Designing a minibinder for UPF0437 protein AZC_3451

The target is UPF0437 protein AZC_3451 from Azorhizobium caulinodans, or possibly one domain of it: MSDIETLKAEIKKLSAKSVNAKMNLHDLSEDLPTNWQSILEVAQETYNTFKTLEDARKKLKELEAGAAA

The starting binder is a helical protein of 88 residues: SLAEEVKQAAQATAREIQLTVVEVEDDPELVARLRALFAQGEAIDAGVRRNPGDPVILSDLRRQLQDVQSSLRAVQEEAARRAAAANQ

In silico complex, binder last:
Amino acid sequence: MSDIETLKAEIKKLSAKSVNAKMNLHDLSEDLPTNWQSILEVAQETYNTFKTLEDARKKLKELEAGAAA
Amino acid sequence: SLAEEVKQAAQATAREIQLTVVEVEDDPELVARLRALFAQGEAIDAGVRRNPGDPVILSDLRRQLQDVQSSLRAVQEEAARRAAAANQ
């Protein structure tokens, strides 16, 4: 079945995207007060990315639990 | 500037280290090595921020960053070897 494998591939992409968002937030924090105007935008992107990743991981866990049964 | 070059390279290296952590998250030995490299990279970045106008210090920090980058490649190569062995 490709559903679990497709979701695993998507989670890898989301994980990389989440690292990039985390590092953008980290770098913004280190650069303050430079670029302070981006705080809300960068924080929103970080939240959105991690929420999406969490949802995908929950879906994978559900699919794998059903397959194991 | 040299300070900006080293800062940008350190930030790029830190990002690559964290991406590598995701790739090897099931291998605690490799994760521990990567976390140590990340800490070294963060210390280099802090050194750049403290010494933005000192070319002697900045050149030394760049050399230290090159060592971190070489160590990162060694971890990535070991990760590839372990992944290949696990599939056989």

The target site is helical, running from Lys12 and Ser15, past nonpolar Ala16, Val19 and Met23, to acidic Asp27, Glu30 and Asp31. The binder faces it with its first two helices. All structures and outcomes here are computed, not measured. Each step makes its swaps in the current lead, the best design up to that point.

Q: What does Q11N do to predicted binding?

A: It becomes far weaker. Binder Gln11, in the first helix, rests against target Asp27, whereas the Asn11 variant cannot be placed reliably on the target. Asparagine keeps the amide but is one carbon shorter, so reach may matter here. The starting design remains the current lead.

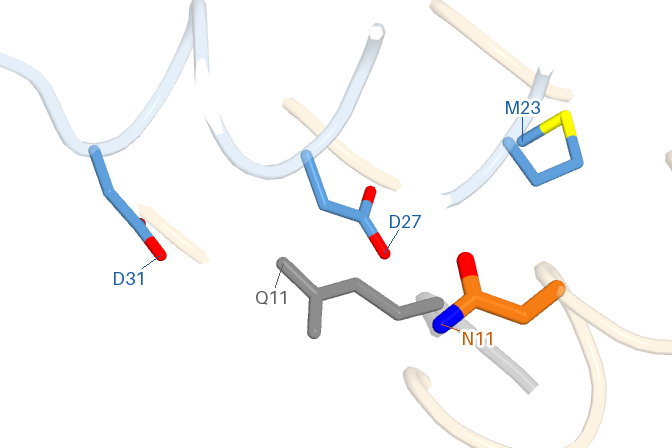
Q11N is shown with the old side chain in gray, the new one in orange, and target Met23, Asp27 and Asp31 in blue. These views use one predicted model apiece and draw its polar contacts as dashes; a bond that most other predictions lack is treated as absent in the text.

Q: Is R15N an improvement or a regression in modelled binding?

A: A large regression, and the swap is dropped. From the first helix, binder Arg15 hydrogen-bonds to target Asn20 and Asn24, lies against Met23 and forms a salt bridge with Asp27. With asparagine, no convincing complex emerges. A short, neutral side chain probably cannot span these partners or complement the acid.

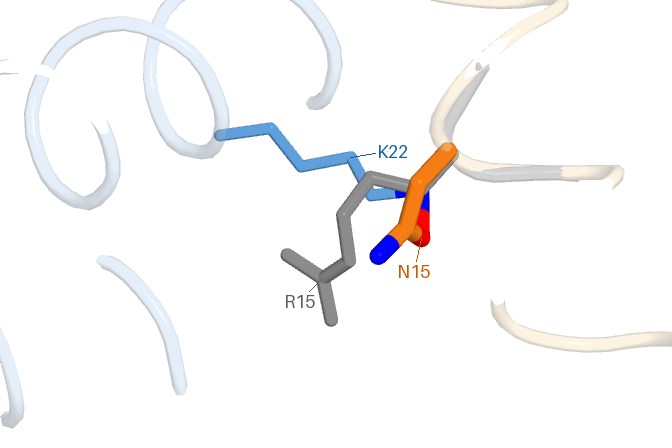
R15N is shown with target Lys22, the old binder overlaid on the new pose.

Q: Is it correct to say that E25R/R49N is predicted to outperform the current lead?

A: No, it falls far behind and is discarded. Binder Glu25 sits in a loop with no lasting target contact, while Arg49, in the second helix, engages target Glu30 and pairs with Asp31. The variant's position on the target is uncertain. Losing the arginine's contacts could contribute, but neither swap is tested alone.

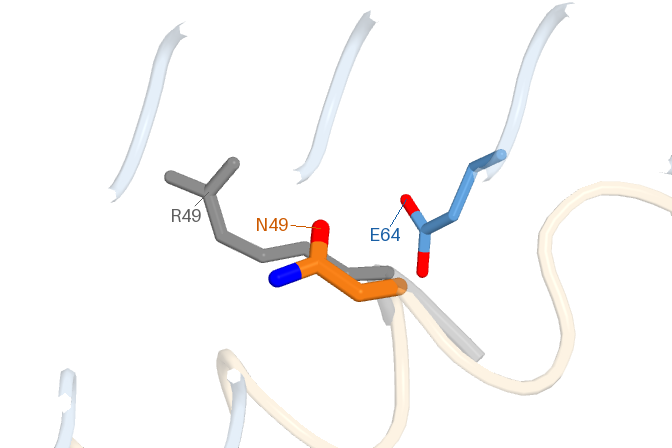
R49N is shown with target Glu64, the old binder overlaid on the new pose.

Q: Does Q18L/G53D make the binder less effective in the predictions?

A: Yes, less effective, so neither swap is kept. In the first helix, binder Gln18 hydrogen-bonds to target Lys22, while Leu18 meets Val19 instead. Binder loop position 53 makes no consistent contact in either form. Binder Val22 gains contact with target Ser15 and binder Arg49 pairs with Glu30, but the binder's Gln11, Arg15 and Phe38 each give up a contact. The cost cannot be assigned to one swap.

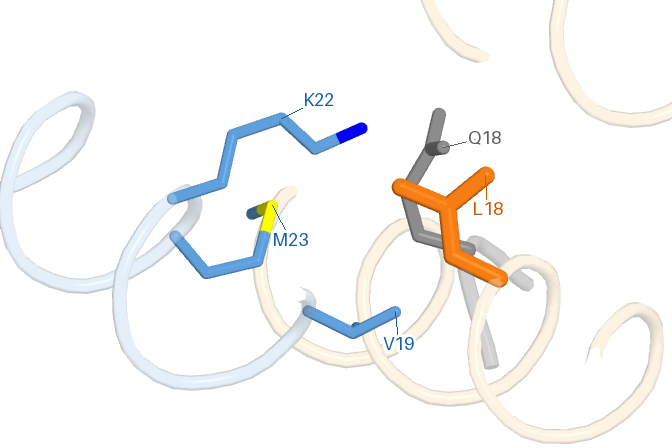
Q18L is shown with target Val19, Lys22 and Met23.

Q: Does Q11R leave predicted binding better or worse?

A: Better, and this variant becomes the current lead. Binder Arg11 lies against target Asp27 as glutamine does, and adds salt bridges to Asp27 and Asp31. Binder Lys7 and Arg49 release Asp31, and Arg49 trades a hydrogen bond to the backbone of target Glu30 for a salt bridge with its side chain. Taken with Q11N, this suggests that the acidic patch suits a long, positive residue.

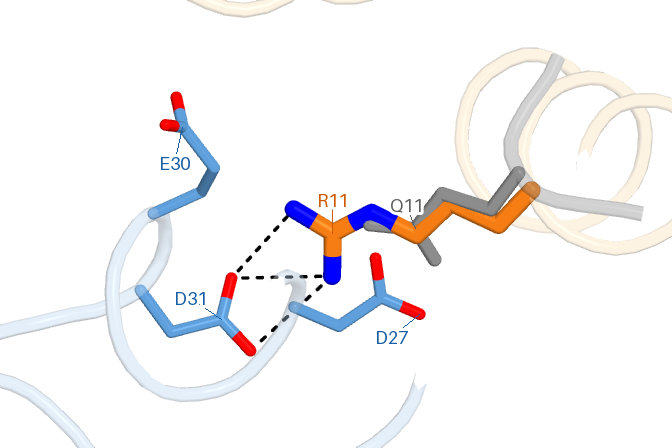
Q11R is shown with target Asp27, Glu30 and Asp31.

Q: What consequence does S59R have for computed binding?

A: Essentially none, and the current lead stays. Binder position 59, in the third helix, does not engage the target as serine or arginine. Elsewhere, binder Lys7 regains target Asp31 and binder Gln18 touches Met23, without evident benefit. Added positive charge seems to need a partner within reach.

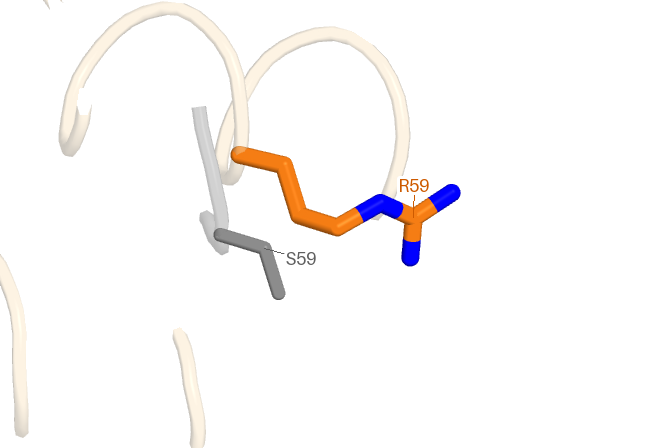
S59R is shown, with no target residue near enough to draw.

Q: Is V21I/S59R expected to outperform the current lead?

A: No, it performs on par and is set aside. Binder position 21 belongs to the first helix, yet neither valine nor the larger isoleucine holds a target contact, and position 59 again has none. A new contact between binder Gln18 and target Val19 brings no clear gain.

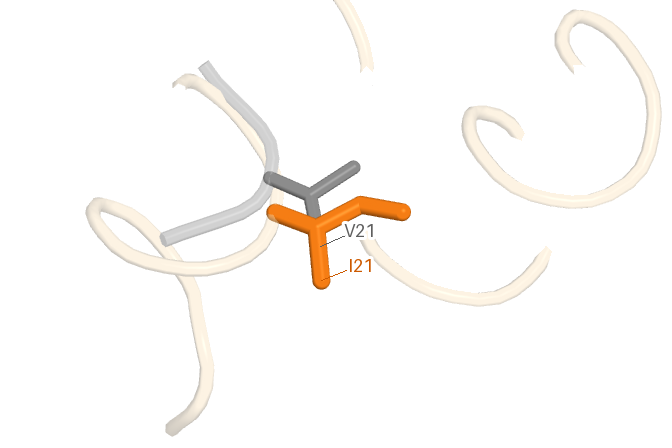
V21I is shown, with no target residue in drawing range.

Q: Does R63E render the modelled binder less effective?

A: No, it is about equally effective, and the current lead is unchanged. Neither arginine nor glutamate at this position in the binder's third helix keeps contact with the target, which probably explains why even a charge reversal is tolerated.

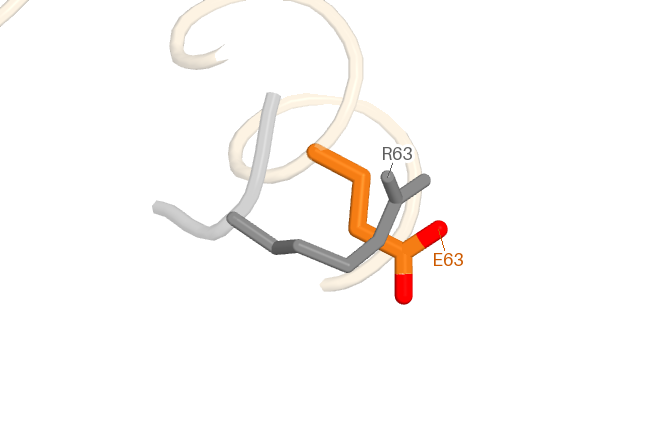
R63E is shown, with no target residue close enough to include.

Q: Is F38M/R49D predicted to bind better or worse than the current lead?

A: Slightly better, and both second-helix swaps are carried forward. The local contacts do not explain it: binder Met38 lacks the contact that Phe38 makes with target Met23, and Asp49 replaces a salt bridge to target Glu30 with a nearby like charge. Binder Glu42 also loses its hydrogen bond to target His26. Compensation may come from the first helix, where binder Lys7 and Arg11 now pair with Glu30 and binder Gln18 settles against Val19.

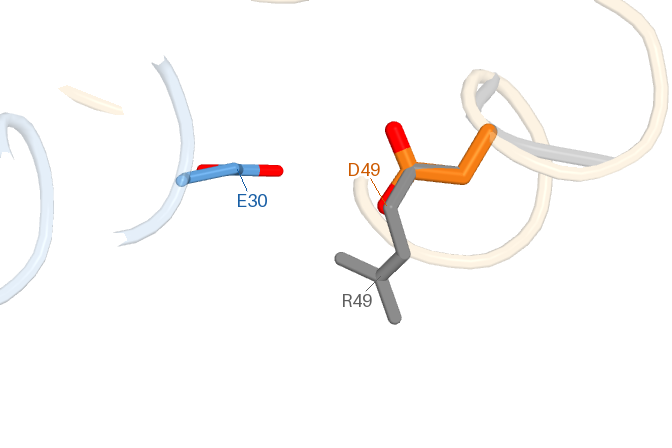
R49D is shown with target Glu30, the old binder overlaid on the new pose.

Q: How does A9Q/M38F affect predicted binding?

A: It is about unchanged, so the pair is not adopted. Binder position 9, in the first helix, has no regular target partner before or after. Restored binder Phe38 meets target Met23 again, and binder Gln18 also reaches Met23 while losing its hydrogen bond to Lys22. The aromatic contact appears dispensable.

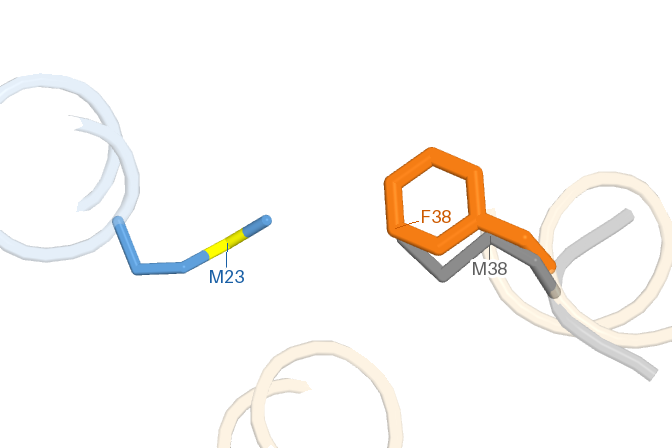
M38F is shown with target Met23.

Q: Is it fair to say that Q18M/M38F beats the current lead in computed binding?

A: No, the two are level, and the current lead stands. Binder Met18 covers target Val19 and Met23, where glutamine touches Val19 and hydrogen-bonds to Lys22. Binder Phe38 returns to Met23, while binder Lys7 loses its salt bridge with Glu30. The added nonpolar contact may simply offset the lost polar ones.

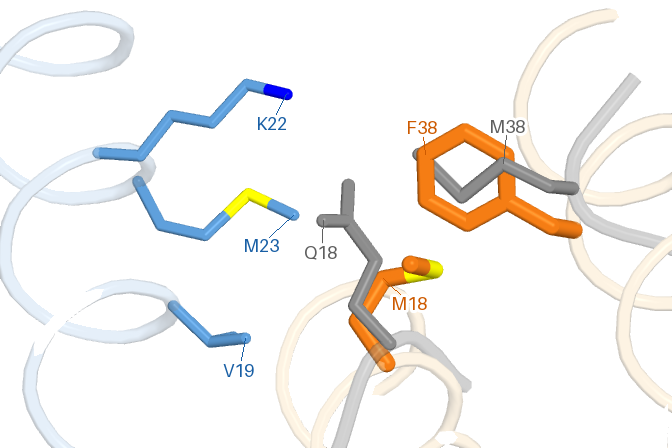
Q18M/M38F is shown with target Val19, Lys22 and Met23.

Q: Is R11V/L19M expected to make the binder less effective?

A: Yes, far less, and both swaps are rejected. In the current lead, binder Arg11 pairs with target Asp27, Glu30 and Asp31, and binder Leu19, further along the first helix, sits against Ala16 and Val19. The variant has no dependable bound arrangement. Short, uncharged valine cannot form those salt bridges, a likely cause, though methionine may contribute too.

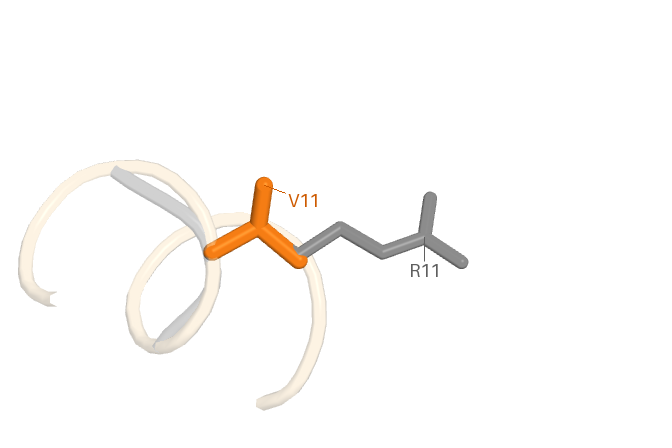
R11V is shown with the old binder overlaid on the new pose and no target residue near enough to draw.

Q: Does K7Q/E23W leave modelled binding better or worse?

A: Much worse, so the current lead is retained. In the first helix, binder Lys7 forms a salt bridge with target Glu30, and binder Glu23 only grazes target Lys12. After the swaps, the binder's placement is unreliable. Either the loss of charged side chains or the bulk of tryptophan could be responsible.

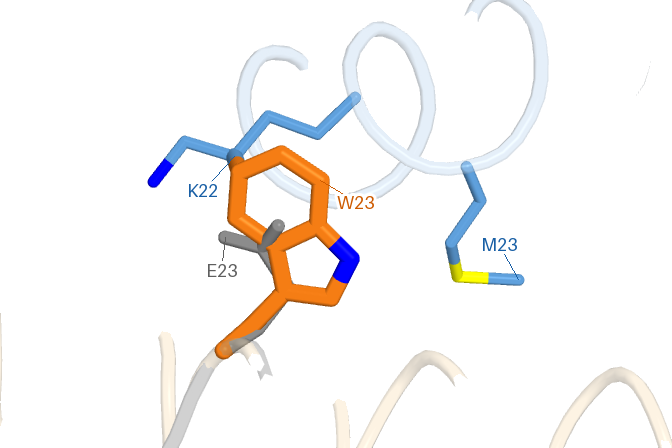
E23W is shown with target Lys22 and Met23, the old binder overlaid on the new pose.

Q: What effect does A9Q/D49R have on predicted binding?

A: It becomes slightly stronger, and both swaps enter the current lead. Binder Gln9, like alanine, has no persistent target contact. Binder Arg49 only brushes target Glu30, but it removes a negative charge from beside that acid, and binder Lys7 shifts from Glu30 to Asp31. Relief of repulsion is plausible, although this step does not isolate it, and the reverse swap earlier accompanies a slight gain alongside F38M.

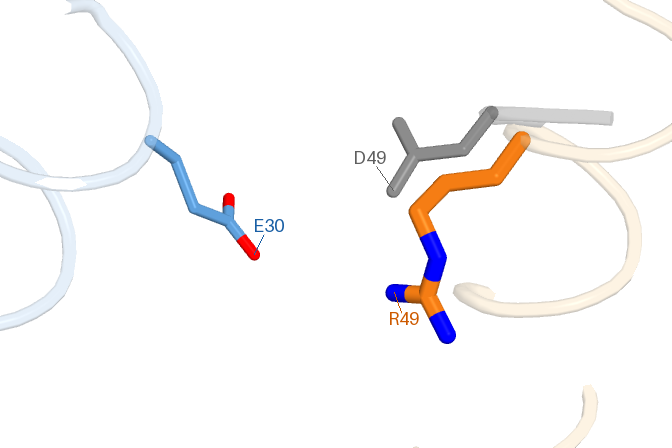
D49R is shown with target Glu30.

Q: Is it correct that Q18L alone is predicted to outperform the current lead?

A: Yes, slightly, and it is kept. Binder Leu18 gives up glutamine's hydrogen bond to target Lys22 and lies across both Val19 and Met23, while binder Arg49 regains a salt bridge with Glu30. Leucine plausibly suits this nonpolar surface. The setback with Q18L/G53D may therefore reflect G53D or the different sequence around it at that step.

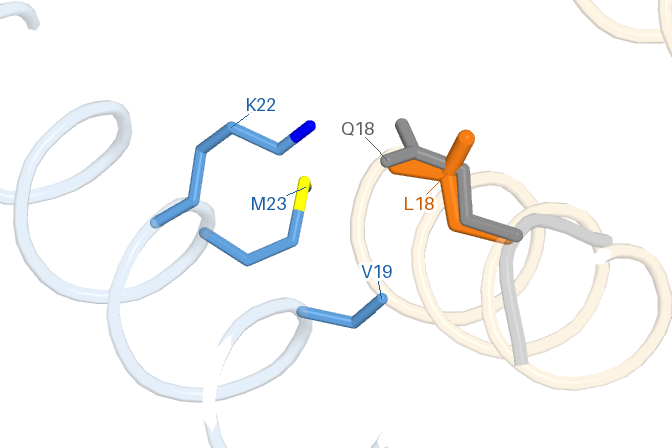
Q18L is shown beside target Val19, Lys22 and Met23.

Q: Does A10V/L18M make the binder less effective in the computed complex?

A: No, it is about equally effective, and the current lead holds. Binder position 10, in the first helix, does not engage the target in either form. Binder Met18 keeps target Val19 but loses Met23, as binder Arg15 also slips off Met23. Methionine seems a tolerable substitute with no evident advantage.

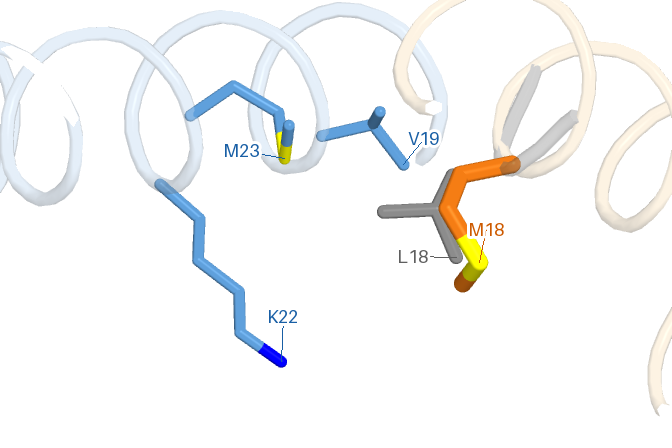
L18M is shown with target Val19, Lys22 and Met23.

The best design overall carries A9Q/Q11R/Q18L/F38M, with position 49 back at its original arginine. It is predicted to bind far better than the starting design, with moderate confidence in the modelled interface.

Its sequence is: SLAEEVKQQARATAREILLTVVEVEDDPELVARLRALMAQGEAIDAGVRRNPGDPVILSDLRRQLQDVQSSLRAVQEEAARRAAAANQ

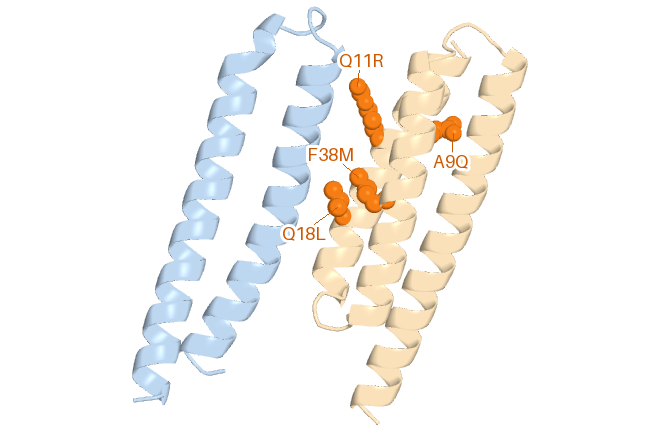
The final complex shows the target in pale blue and the binder in pale orange, with the A9Q/Q11R/Q18L/F38M side chains as orange spheres.

The predictions favor a binder whose first helix brings long, positive side chains to the target's acidic patch. Binder Arg11 has the clearest support, pairing with target Asp27, Glu30 and Asp31. Binder Arg15 links Asp27 to the target's Asn20, Met23 and Asn24. Binder Lys7 and, from the second helix, Arg49 add salt bridges, though their separate contributions are untested.

Further along the first helix, the predictions favor nonpolar side chains: binder Leu18 against target Val19 and Met23, Leu19 against target Ala16 and Val19, and Val22 against target Ser15. The preference for leucine at position 18 is slight, position 38 needs no aromatic ring, and the third-helix swaps tried make little difference. Above all, the predictions argue against short, neutral residues at binder positions 11 and 15. They also disfavor E25R/R49N, K7Q/E23W and, less severely, Q18L/G53D, without showing which swap in each pair carries the cost.